# Reading substitutions in a nanobody against a RelE/ParE family toxin

The target, a type II toxin-antitoxin RelE/ParE family toxin from Planctomycetia: MFEYEWLEPILDKLTRIYVSLDVPSRDRMAGAVEGFNARLASEPLDVGESRVGGYRVAFVSVLMITFHVNLTTRRVRVTDVIRFGR

The starting binder, a 123-residue nanobody: QVQLQESGGGLVQPGGSLRLSCAASGDIFKIYNMGWYRQAPGHQRELVAVKMSSGSAIYTESVKGRFTISRDNARKMVYLQMNSLKPEDTAVYYCNALIERKTPGGTVLYYYWGQGTQVTVSS

Structure prediction before any mutation:
């Protein structure tokens, strides 16, 4: 099992995206993020596509999420989120 | 295991004021943001205001200058001071929070909702 965290400034970005969506889209995004978090906790290397330096990028609902997987400490850190698909 | 409880709703005349409170309790590791949404009959639930742990706040346009959101992090409370109330503010007001829990099965980061408190603005 991996321990994941979202950096606090990134949660602020997530909230700004959340409040910008209509009601059905908010519910869908919240559910998708919950599923993404569960996948980070279990098998983060199966999530998204690899980048340099242990970073990965996933597309989750309207979001593009960047995260780092540290295999030595078994920690995942979400380091960016942006709205994808305007 | 996480509960959000609203209070402070009621009947008030146009131009009046109310202060809503919401207390978070239960198995909480960290609260990232807390906010207020409202729903009038025949309408979708809409954002009113959200206060982030960073201190930033976002308000829907129709309440700017009239409503103020604040937090007491030590008490796990969020408040909504509603001034200059109008009949169009009549709605059920719901507390919402993004809350992290540490469970035996791992971290859970989830949006939680309260049950709502009625605000009625009528002469």
């Amino acid at each position: 099992m991996f321990e994941y965290e979202w950096l606090e400034p990134i949660l602020d970005k997530l909230t700004r995206i959340y409040v910008s969506l209509d009601v059905p889209s908010r519910d869908r995004m919240a559910g998708a993020v919950e599923g993404f978090n569960a996948r980070l906790a279990s098998e983060p290397l199966d999530v998204g596509e690899s980048r340099v330096g242990g970073y990965r990028v996933a597309f989750v609902s309207v979001l593009m999420i960047t995260f780092h997987v540290n295999l030595t400490t078994r920690r995942v850190r979400v380091t960016d989120v942006i709205r994808f698909g305007r | 295991q996480v509960q959000l409880q609203e209070s402070g709703g009621g009947l008030v005349q146009p131009g009046g004021s109310l202060r809503l409170s919401c207390a978070a309790s239960g198995d909480i590791f960290k609260i990232y943001n807390m906010g207020w949404y409202r729903q009038a009959p025949g309408h979708q639930r809409e954002l009113v205001a959200v206060k982030m742990s960073s201190g930033s706040a976002i308000y829907t346009e129709s309440v700017k200058g009239r409503f103020t959101i604040s937090r007491d992090n030590a008490r796990k409370m969020v408040y909504l001071q509603m001034n200059s109330l109008k009949p169009e503010d009549t709605a059920v007001y719901y507390c919402n929070a993004l809350i992290e829990r540490k469970t035996p099965g791992g971290t859970v980061l989830y949006y939680y909702w309260g049950q709502g408190t009625q605000v009625t603005v009528s002469s």

The site is a mostly helical face spanning target residues E8 to N37, beside a strand carrying Y4 and W6. The binder's CDR1 and CDR2 loops meet the stretch from E8 to V19, while CDR3 reaches the strand, Y18, A30 and E34. Numbering is sequential along each chain, not by an antibody scheme.

All structures and binding effects here are model predictions, and experiments might show otherwise. Each variant is built from, and compared with, the best design so far.

## N33L

Should N33L be prioritized when choosing binders to make?

Result: No; predicted binding falls sharply. Binder N33, in CDR1, hydrogen-bonds to target T15. Leucine is similar in size but cannot make that bond, and the variant cannot be placed reliably on the target. N33 stays.

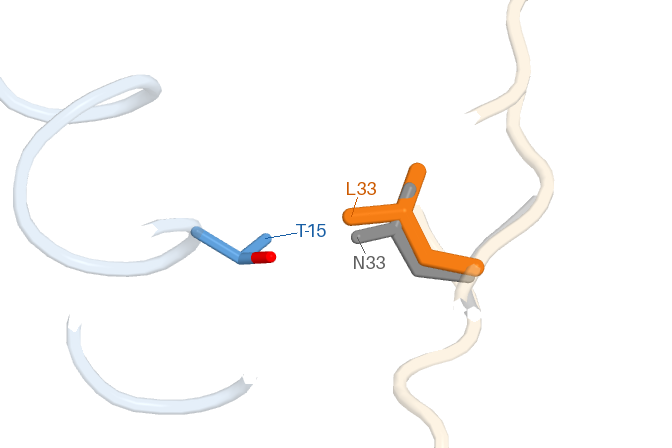
N33L beside target T15, with the old side chain gray, the new one orange and target residues blue. These views use one predicted model apiece and draw its polar contacts as dashes; the text counts only contacts that most of the models share.

## G105A

Does G105A disrupt the modelled association with the target?

Result: No, predicted association is essentially unaffected. Glycine and alanine at this CDR3 position both just graze target M1. Elsewhere, binder L98 and L109 settle against target L11, and binder Y111 bonds to T15 but leaves A30. These shifts bring no clear advantage, so G105 stays.

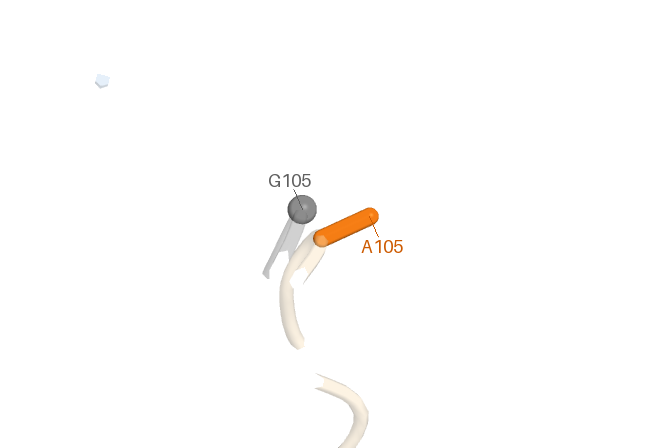
G105A, with no target residue close enough to be drawn.

## L98I

In which direction does L98I shift predicted affinity?

Result: Downward; predicted affinity drops steeply. Binder L98, in CDR3, only brushes target L11, yet its isomer leaves the complex without a dependable pose. That light contact does not explain the loss; branching nearer the backbone may disturb the loop. L98 stays.

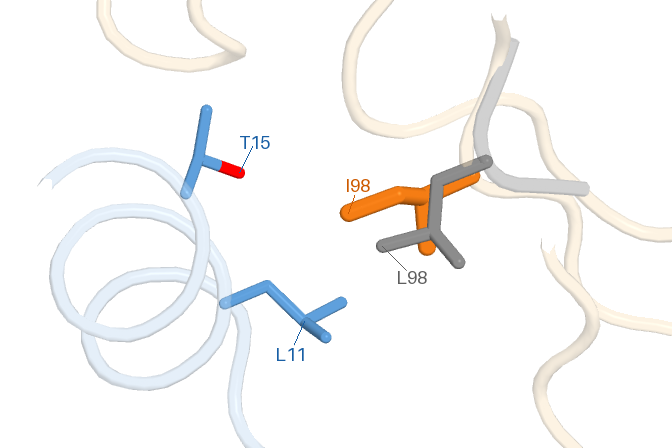
L98I near target L11 and T15.

## L98V

Is predicted binding impaired by L98V?

Result: Yes, it is computed to be badly impaired. Valine is shorter than leucine, with less reach toward target L11, and again no reliable pose emerges. It shares isoleucine's β-branching, which suggests that shape matters beyond hydrophobicity. L98 stays.

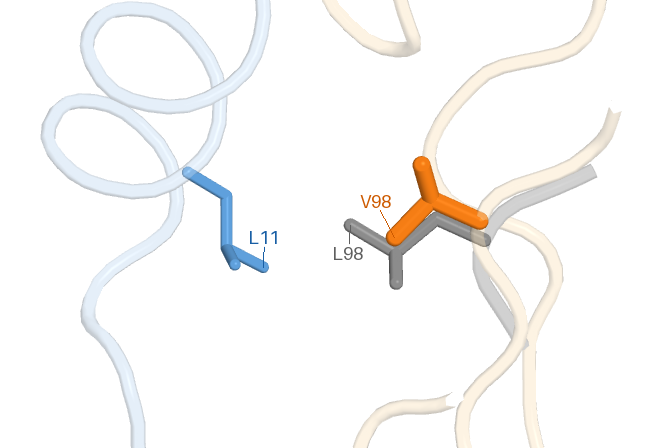
L98V near target L11.

## N33D

Is N33D deleterious to modelled binding?

Result: Yes, it is predicted to be highly deleterious, and the binder's placement becomes uncertain. Aspartate keeps asparagine's shape but cannot donate a hydrogen bond to target T15, and it brings negative charge toward a helix carrying D12. Either could be responsible. N33 stays.

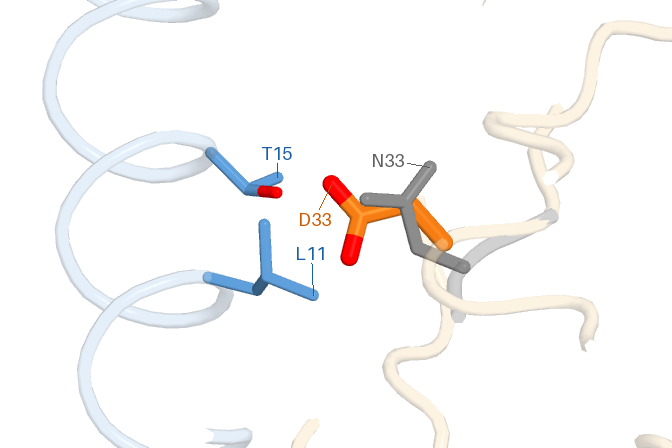
N33D, laid onto the earlier design's pose, near target L11 and T15.

## Y32K+K102R

What is the call on Y32K+K102R: keep, cut or indifferent?

Result: Cut; predicted binding worsens. In CDR1, lysine still lies against target L11, as tyrosine did, and in CDR3, arginine preserves the salt bridge to target E3. Binder K30, however, loses its salt bridge to target E8. A new positive charge near K30 could contribute, but the two substitutions cannot be separated.

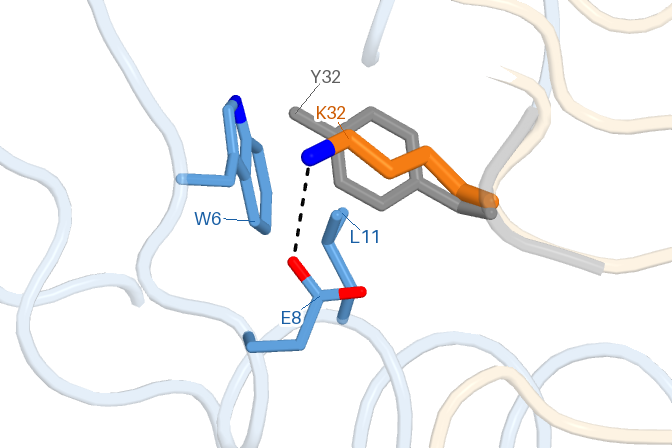
Y32K near target W6, E8 and L11.

## S54K

Does S54K deserve priority among binders to make?

Result: Not particularly; predicted binding is about unchanged. Binder S54, in CDR2, hydrogen-bonds to target D12, whereas lysine only skims E8 and D12 despite its complementary charge. Neighboring S53 picks up a bond to D12, perhaps compensating. S54 stays.

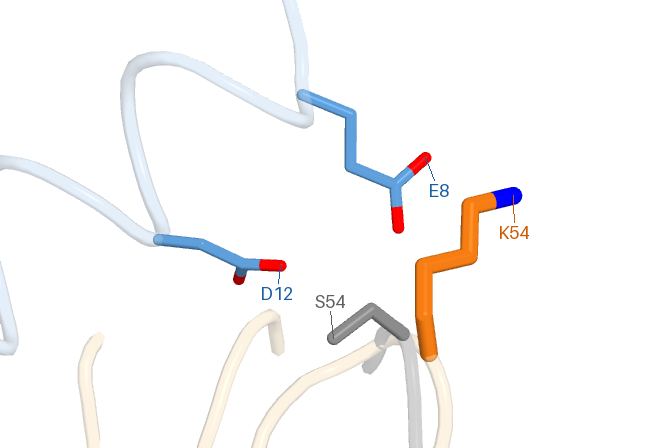
S54K near target E8 and D12.

## M52Y

Does M52Y disrupt the modelled association?

Result: No, predicted association is strongly promoted. Tyrosine at this CDR2 position covers the same target residues as methionine: D12, T15 and R16. Binder S53 gains side-chain and backbone hydrogen bonds to D12, while binder I58 loosens from R16. The broad, rigid ring probably seats the loop better along the helix. This variant becomes the best design so far.

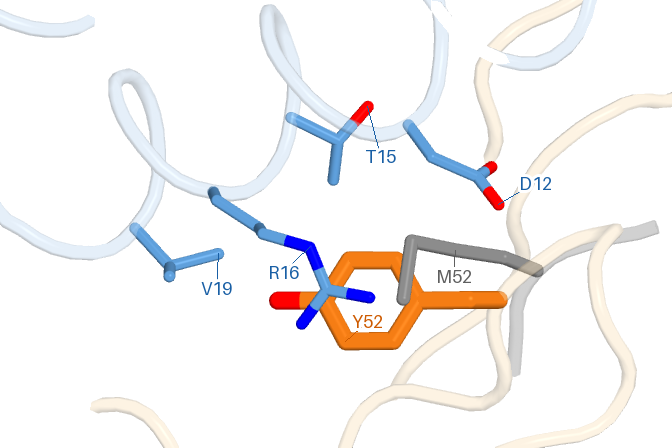
M52Y near target D12, T15, R16 and V19.

## S53T+E100R

Which way does S53T+E100R move predicted affinity?

Result: Upward; affinity is expected to rise. Threonine keeps serine's hydrogen bonds to target D12 but gives up contact with E8. In CDR3, E100 had no lasting contact, whereas arginine rests against target Y4. Binder T107 leaves Y4, V108 meets E34, and S54 loses its bond to D12. Trading negative for positive charge may suit this acidic site, though neither substitution is isolated. Both are carried forward.

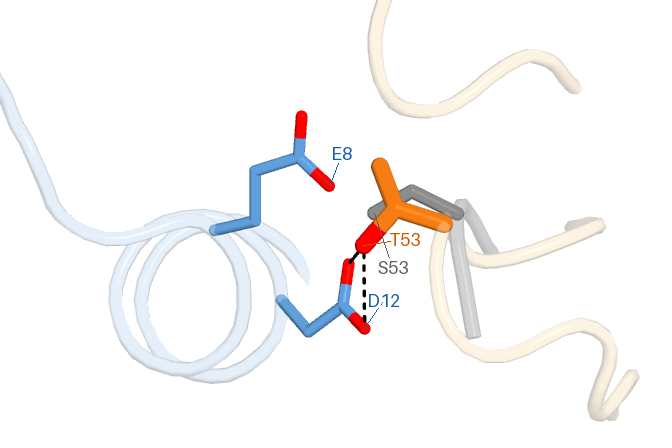
S53T near target E8 and D12.

## Y32I+L109S

Is predicted binding impaired by Y32I+L109S?

Result: Yes, severely so in the model. Isoleucine retains tyrosine's contacts with target E8 and L11. In CDR3, L109 lay against target W6, while serine touches L11 instead. Binder R100 exchanges its Y4 contact for a bond to W6's backbone, and binder N96 loses its bond to target Y18. Reduced nonpolar coverage at either position could be the cause. Neither substitution is kept.

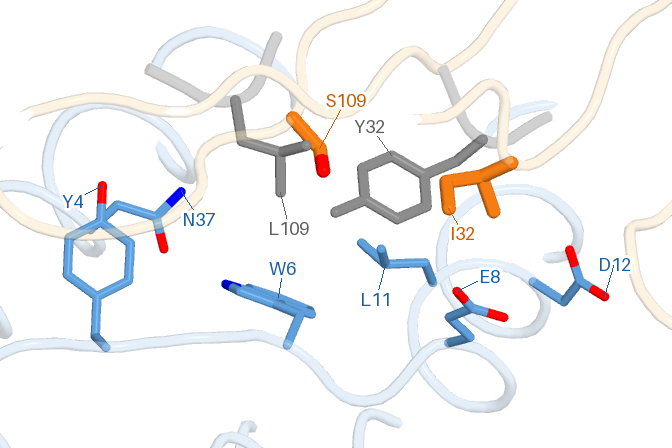
Y32I+L109S near target Y4, W6, E8, L11, D12 and N37.

## Y52N+I58T

Is Y52N+I58T deleterious to modelled binding?

Result: Yes, the predicted harm is large. Asparagine hydrogen-bonds to target D12 but abandons tyrosine's contacts with T15 and R16. Also in CDR2, I58 grazed target R16 and V19, and threonine grazes only R16. Binder T53 loses its backbone bond to D12, and binder R45 approaches the like-charged target R26. The missing ring is a plausible cause, though I58T may contribute. The pair is dropped.

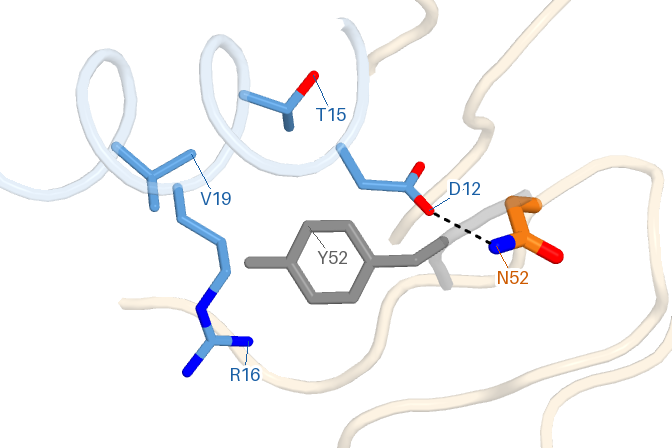
Y52N near target D12, T15, R16 and V19.

## Y111F

Keep, cut or indifferent: what is the call on Y111F?

Result: Cut; predicted binding worsens greatly. Binder Y111, in CDR3, lies against target Y18 and hydrogen-bonds to T15's side chain and backbone. Phenylalanine touches L14, T15, Y18 and M29 but has no hydroxyl for those bonds, and binder N96 also loses its bond to Y18. Wider nonpolar contact apparently cannot replace this polar anchoring.

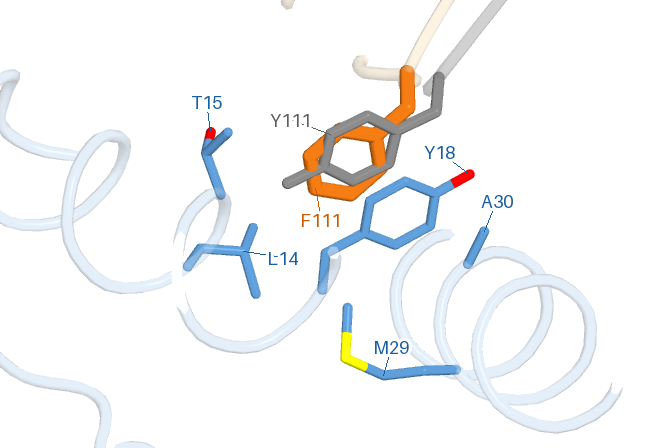
Y111F near target L14, T15, Y18, M29 and A30.

## V108S

Should V108S be prioritized for making?

Result: Yes; predicted binding rises. Valine at this CDR3 position merely rests against target E34, while serine hydrogen-bonds to it. A hydroxyl is a more natural partner for a carboxylate than methyl groups are, which likely explains the gain. V108S joins the best design so far.

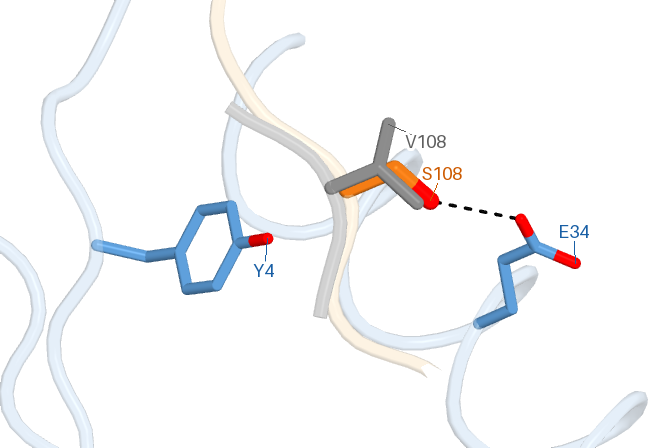
V108S near target Y4 and E34.

## N33I

Does N33I disrupt the modelled association?

Result: Yes, predicted association is heavily disrupted. In this design, binder N33 hydrogen-bonds to target D12 as well as T15, and sits snugly against T15. Isoleucine can supply neither bond, and no trustworthy pose is found. N33 stays.

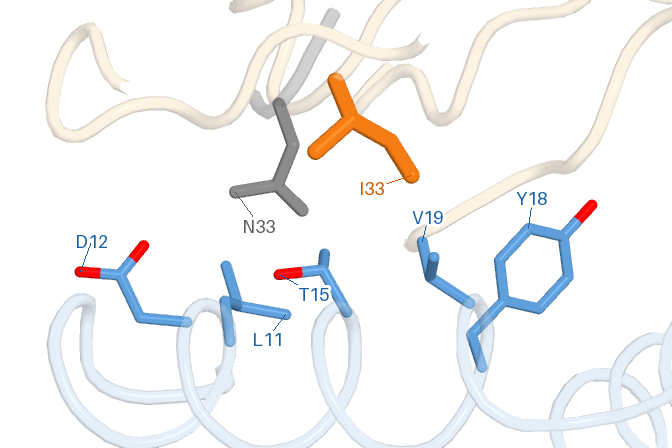
N33I near target L11, D12, T15, Y18 and V19.

## Y52M+T53S

In which direction does Y52M+T53S shift predicted affinity?

Result: Downward, with a large predicted drop. Both positions revert to their starting residues. Methionine still spans target D12, T15 and R16, and serine keeps the hydrogen bonds to D12 but not threonine's close fit against it. Binder N33 loses its bond to D12, while S54 and S56 gain bonds to D12 and R16, respectively. The earlier M52Y gain points to the lost ring, although T53S may share responsibility. Y52 and T53 stay.

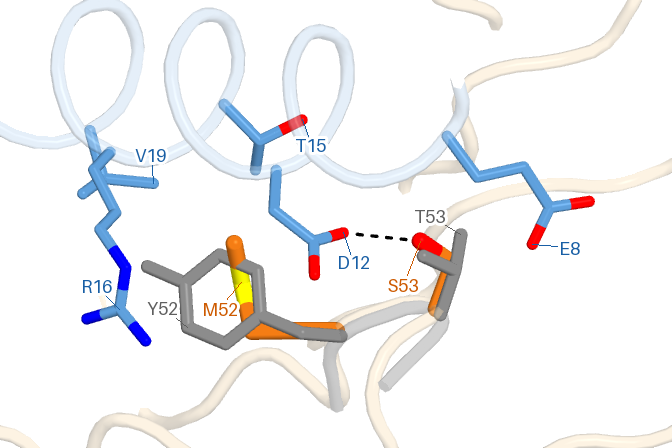
Y52M+T53S near target E8, D12, T15, R16 and V19.

## Y32M

Is predicted binding impaired by Y32M?

Result: Yes, it is expected to be greatly impaired. Methionine touches target E8 and L11 just as tyrosine does, but contacts elsewhere lapse: binder N33 with D12, Y37 with R26, and R100 with Y4. This single substitution suggests that the ring helps position its CDR1 neighbor and the wider interface. Y32 stays.

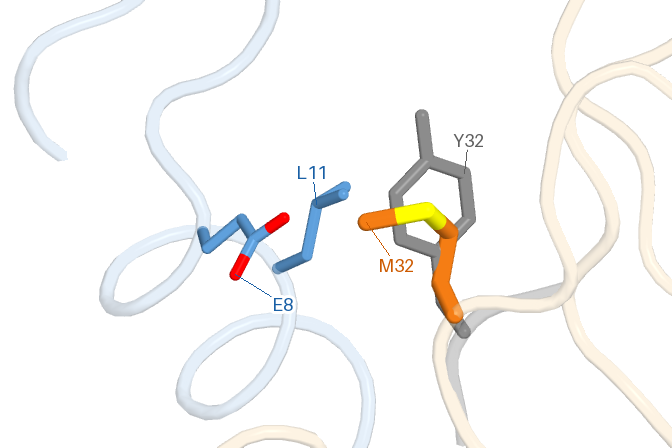
Y32M near target E8 and L11.

## Y111F with S108 in place

Is Y111F deleterious to modelled binding in this background?

Result: Yes, strongly deleterious in the prediction. Phenylalanine keeps the contact with target Y18 but forfeits the bond to T15. Binder N33 and N96 lose their bonds to target D12 and Y18, respectively, and a new salt bridge from binder R101 to target E34 does not make up the loss. The hydroxyl appears important in both backgrounds, and Y111 stays.

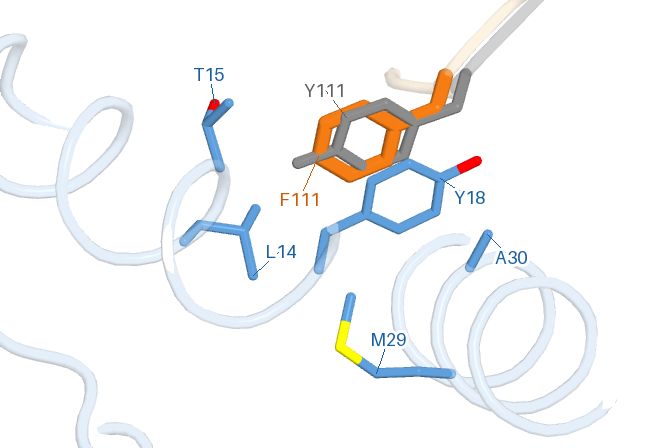
Y111F beside target L14, T15, Y18, M29 and A30.

## L98V with Y52, T53, R100 and S108 in place

What is the call on L98V here: keep, cut or indifferent?

Result: Cut; predicted binding is far worse. Binder L98 now rests directly against target L11, and with valine the pose is again unresolved. The substitutions gained elsewhere evidently do not relax the preference for leucine's shape.

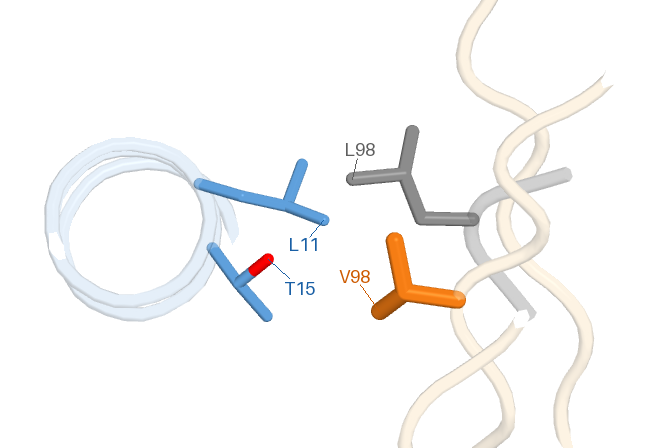
L98V near target L11 and T15.

## N33F

Should N33F be prioritized when choosing binders to make?

Result: No; predicted binding falls steeply. Phenylalanine replaces the amide that bonds to target D12 and T15 with a bulky nonpolar ring, and no credible pose results. Every replacement tried here lacks asparagine's side-chain hydrogen-bond donor, a likely common cause. N33 stays.

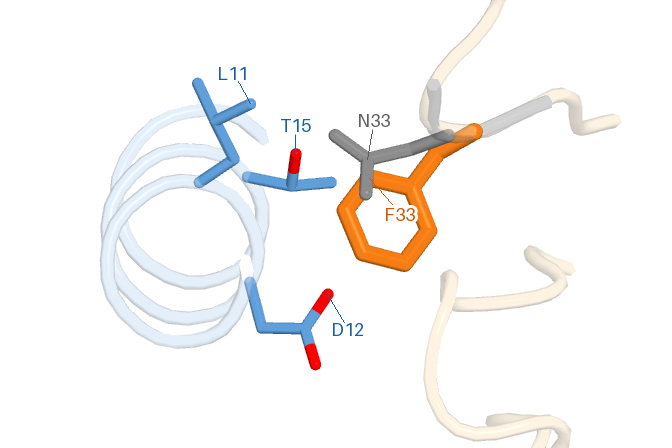
N33F near target L11, D12 and T15.

## The final design

The best design overall carries M52Y+S53T+E100R+V108S. Its predicted binding is far better than the starting binder's, and its interface is modelled with confidence.

Its sequence: QVQLQESGGGLVQPGGSLRLSCAASGDIFKIYNMGWYRQAPGHQRELVAVKYTSGSAIYTESVKGRFTISRDNARKMVYLQMNSLKPEDTAVYYCNALIRRKTPGGTSLYYYWGQGTQVTVSS

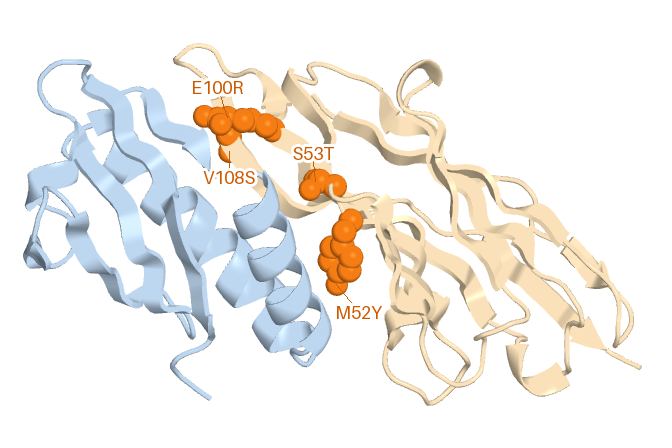
The whole final complex, with the target pale blue, the binder pale orange and side chains that differ from the start as orange spheres.

## What this target wants from a binder

The predictions favor precise hydrogen bonding around target D12 and T15. Binder position 33 calls for asparagine's small, neutral amide, and position 111 for tyrosine, whose hydroxyl reaches T15 while its ring meets Y18. A small hydroxyl side chain at 53 also engages D12, and binder N96 bonds to Y18.

Around this polar center, the predictions favor particular shapes: tyrosine at binder 52 across target D12, T15 and R16, tyrosine at 32 against E8 and L11, and leucine at 98 beside L11. At the edge, serine at 108 suits target E34. Arginine at 100 engages target Y4, though its benefit is seen only together with S53T. Binder G105 and S54 tolerate the replacements tried.

The predictions argue against nonpolar or acidic residues at 33, β-branched residues at 98, removing the hydroxyl at 111, and giving up the rings at 32 or 52. Touching the same target residues is not enough: methionine does so at both 32 and 52, yet tyrosine is predicted to bind far better.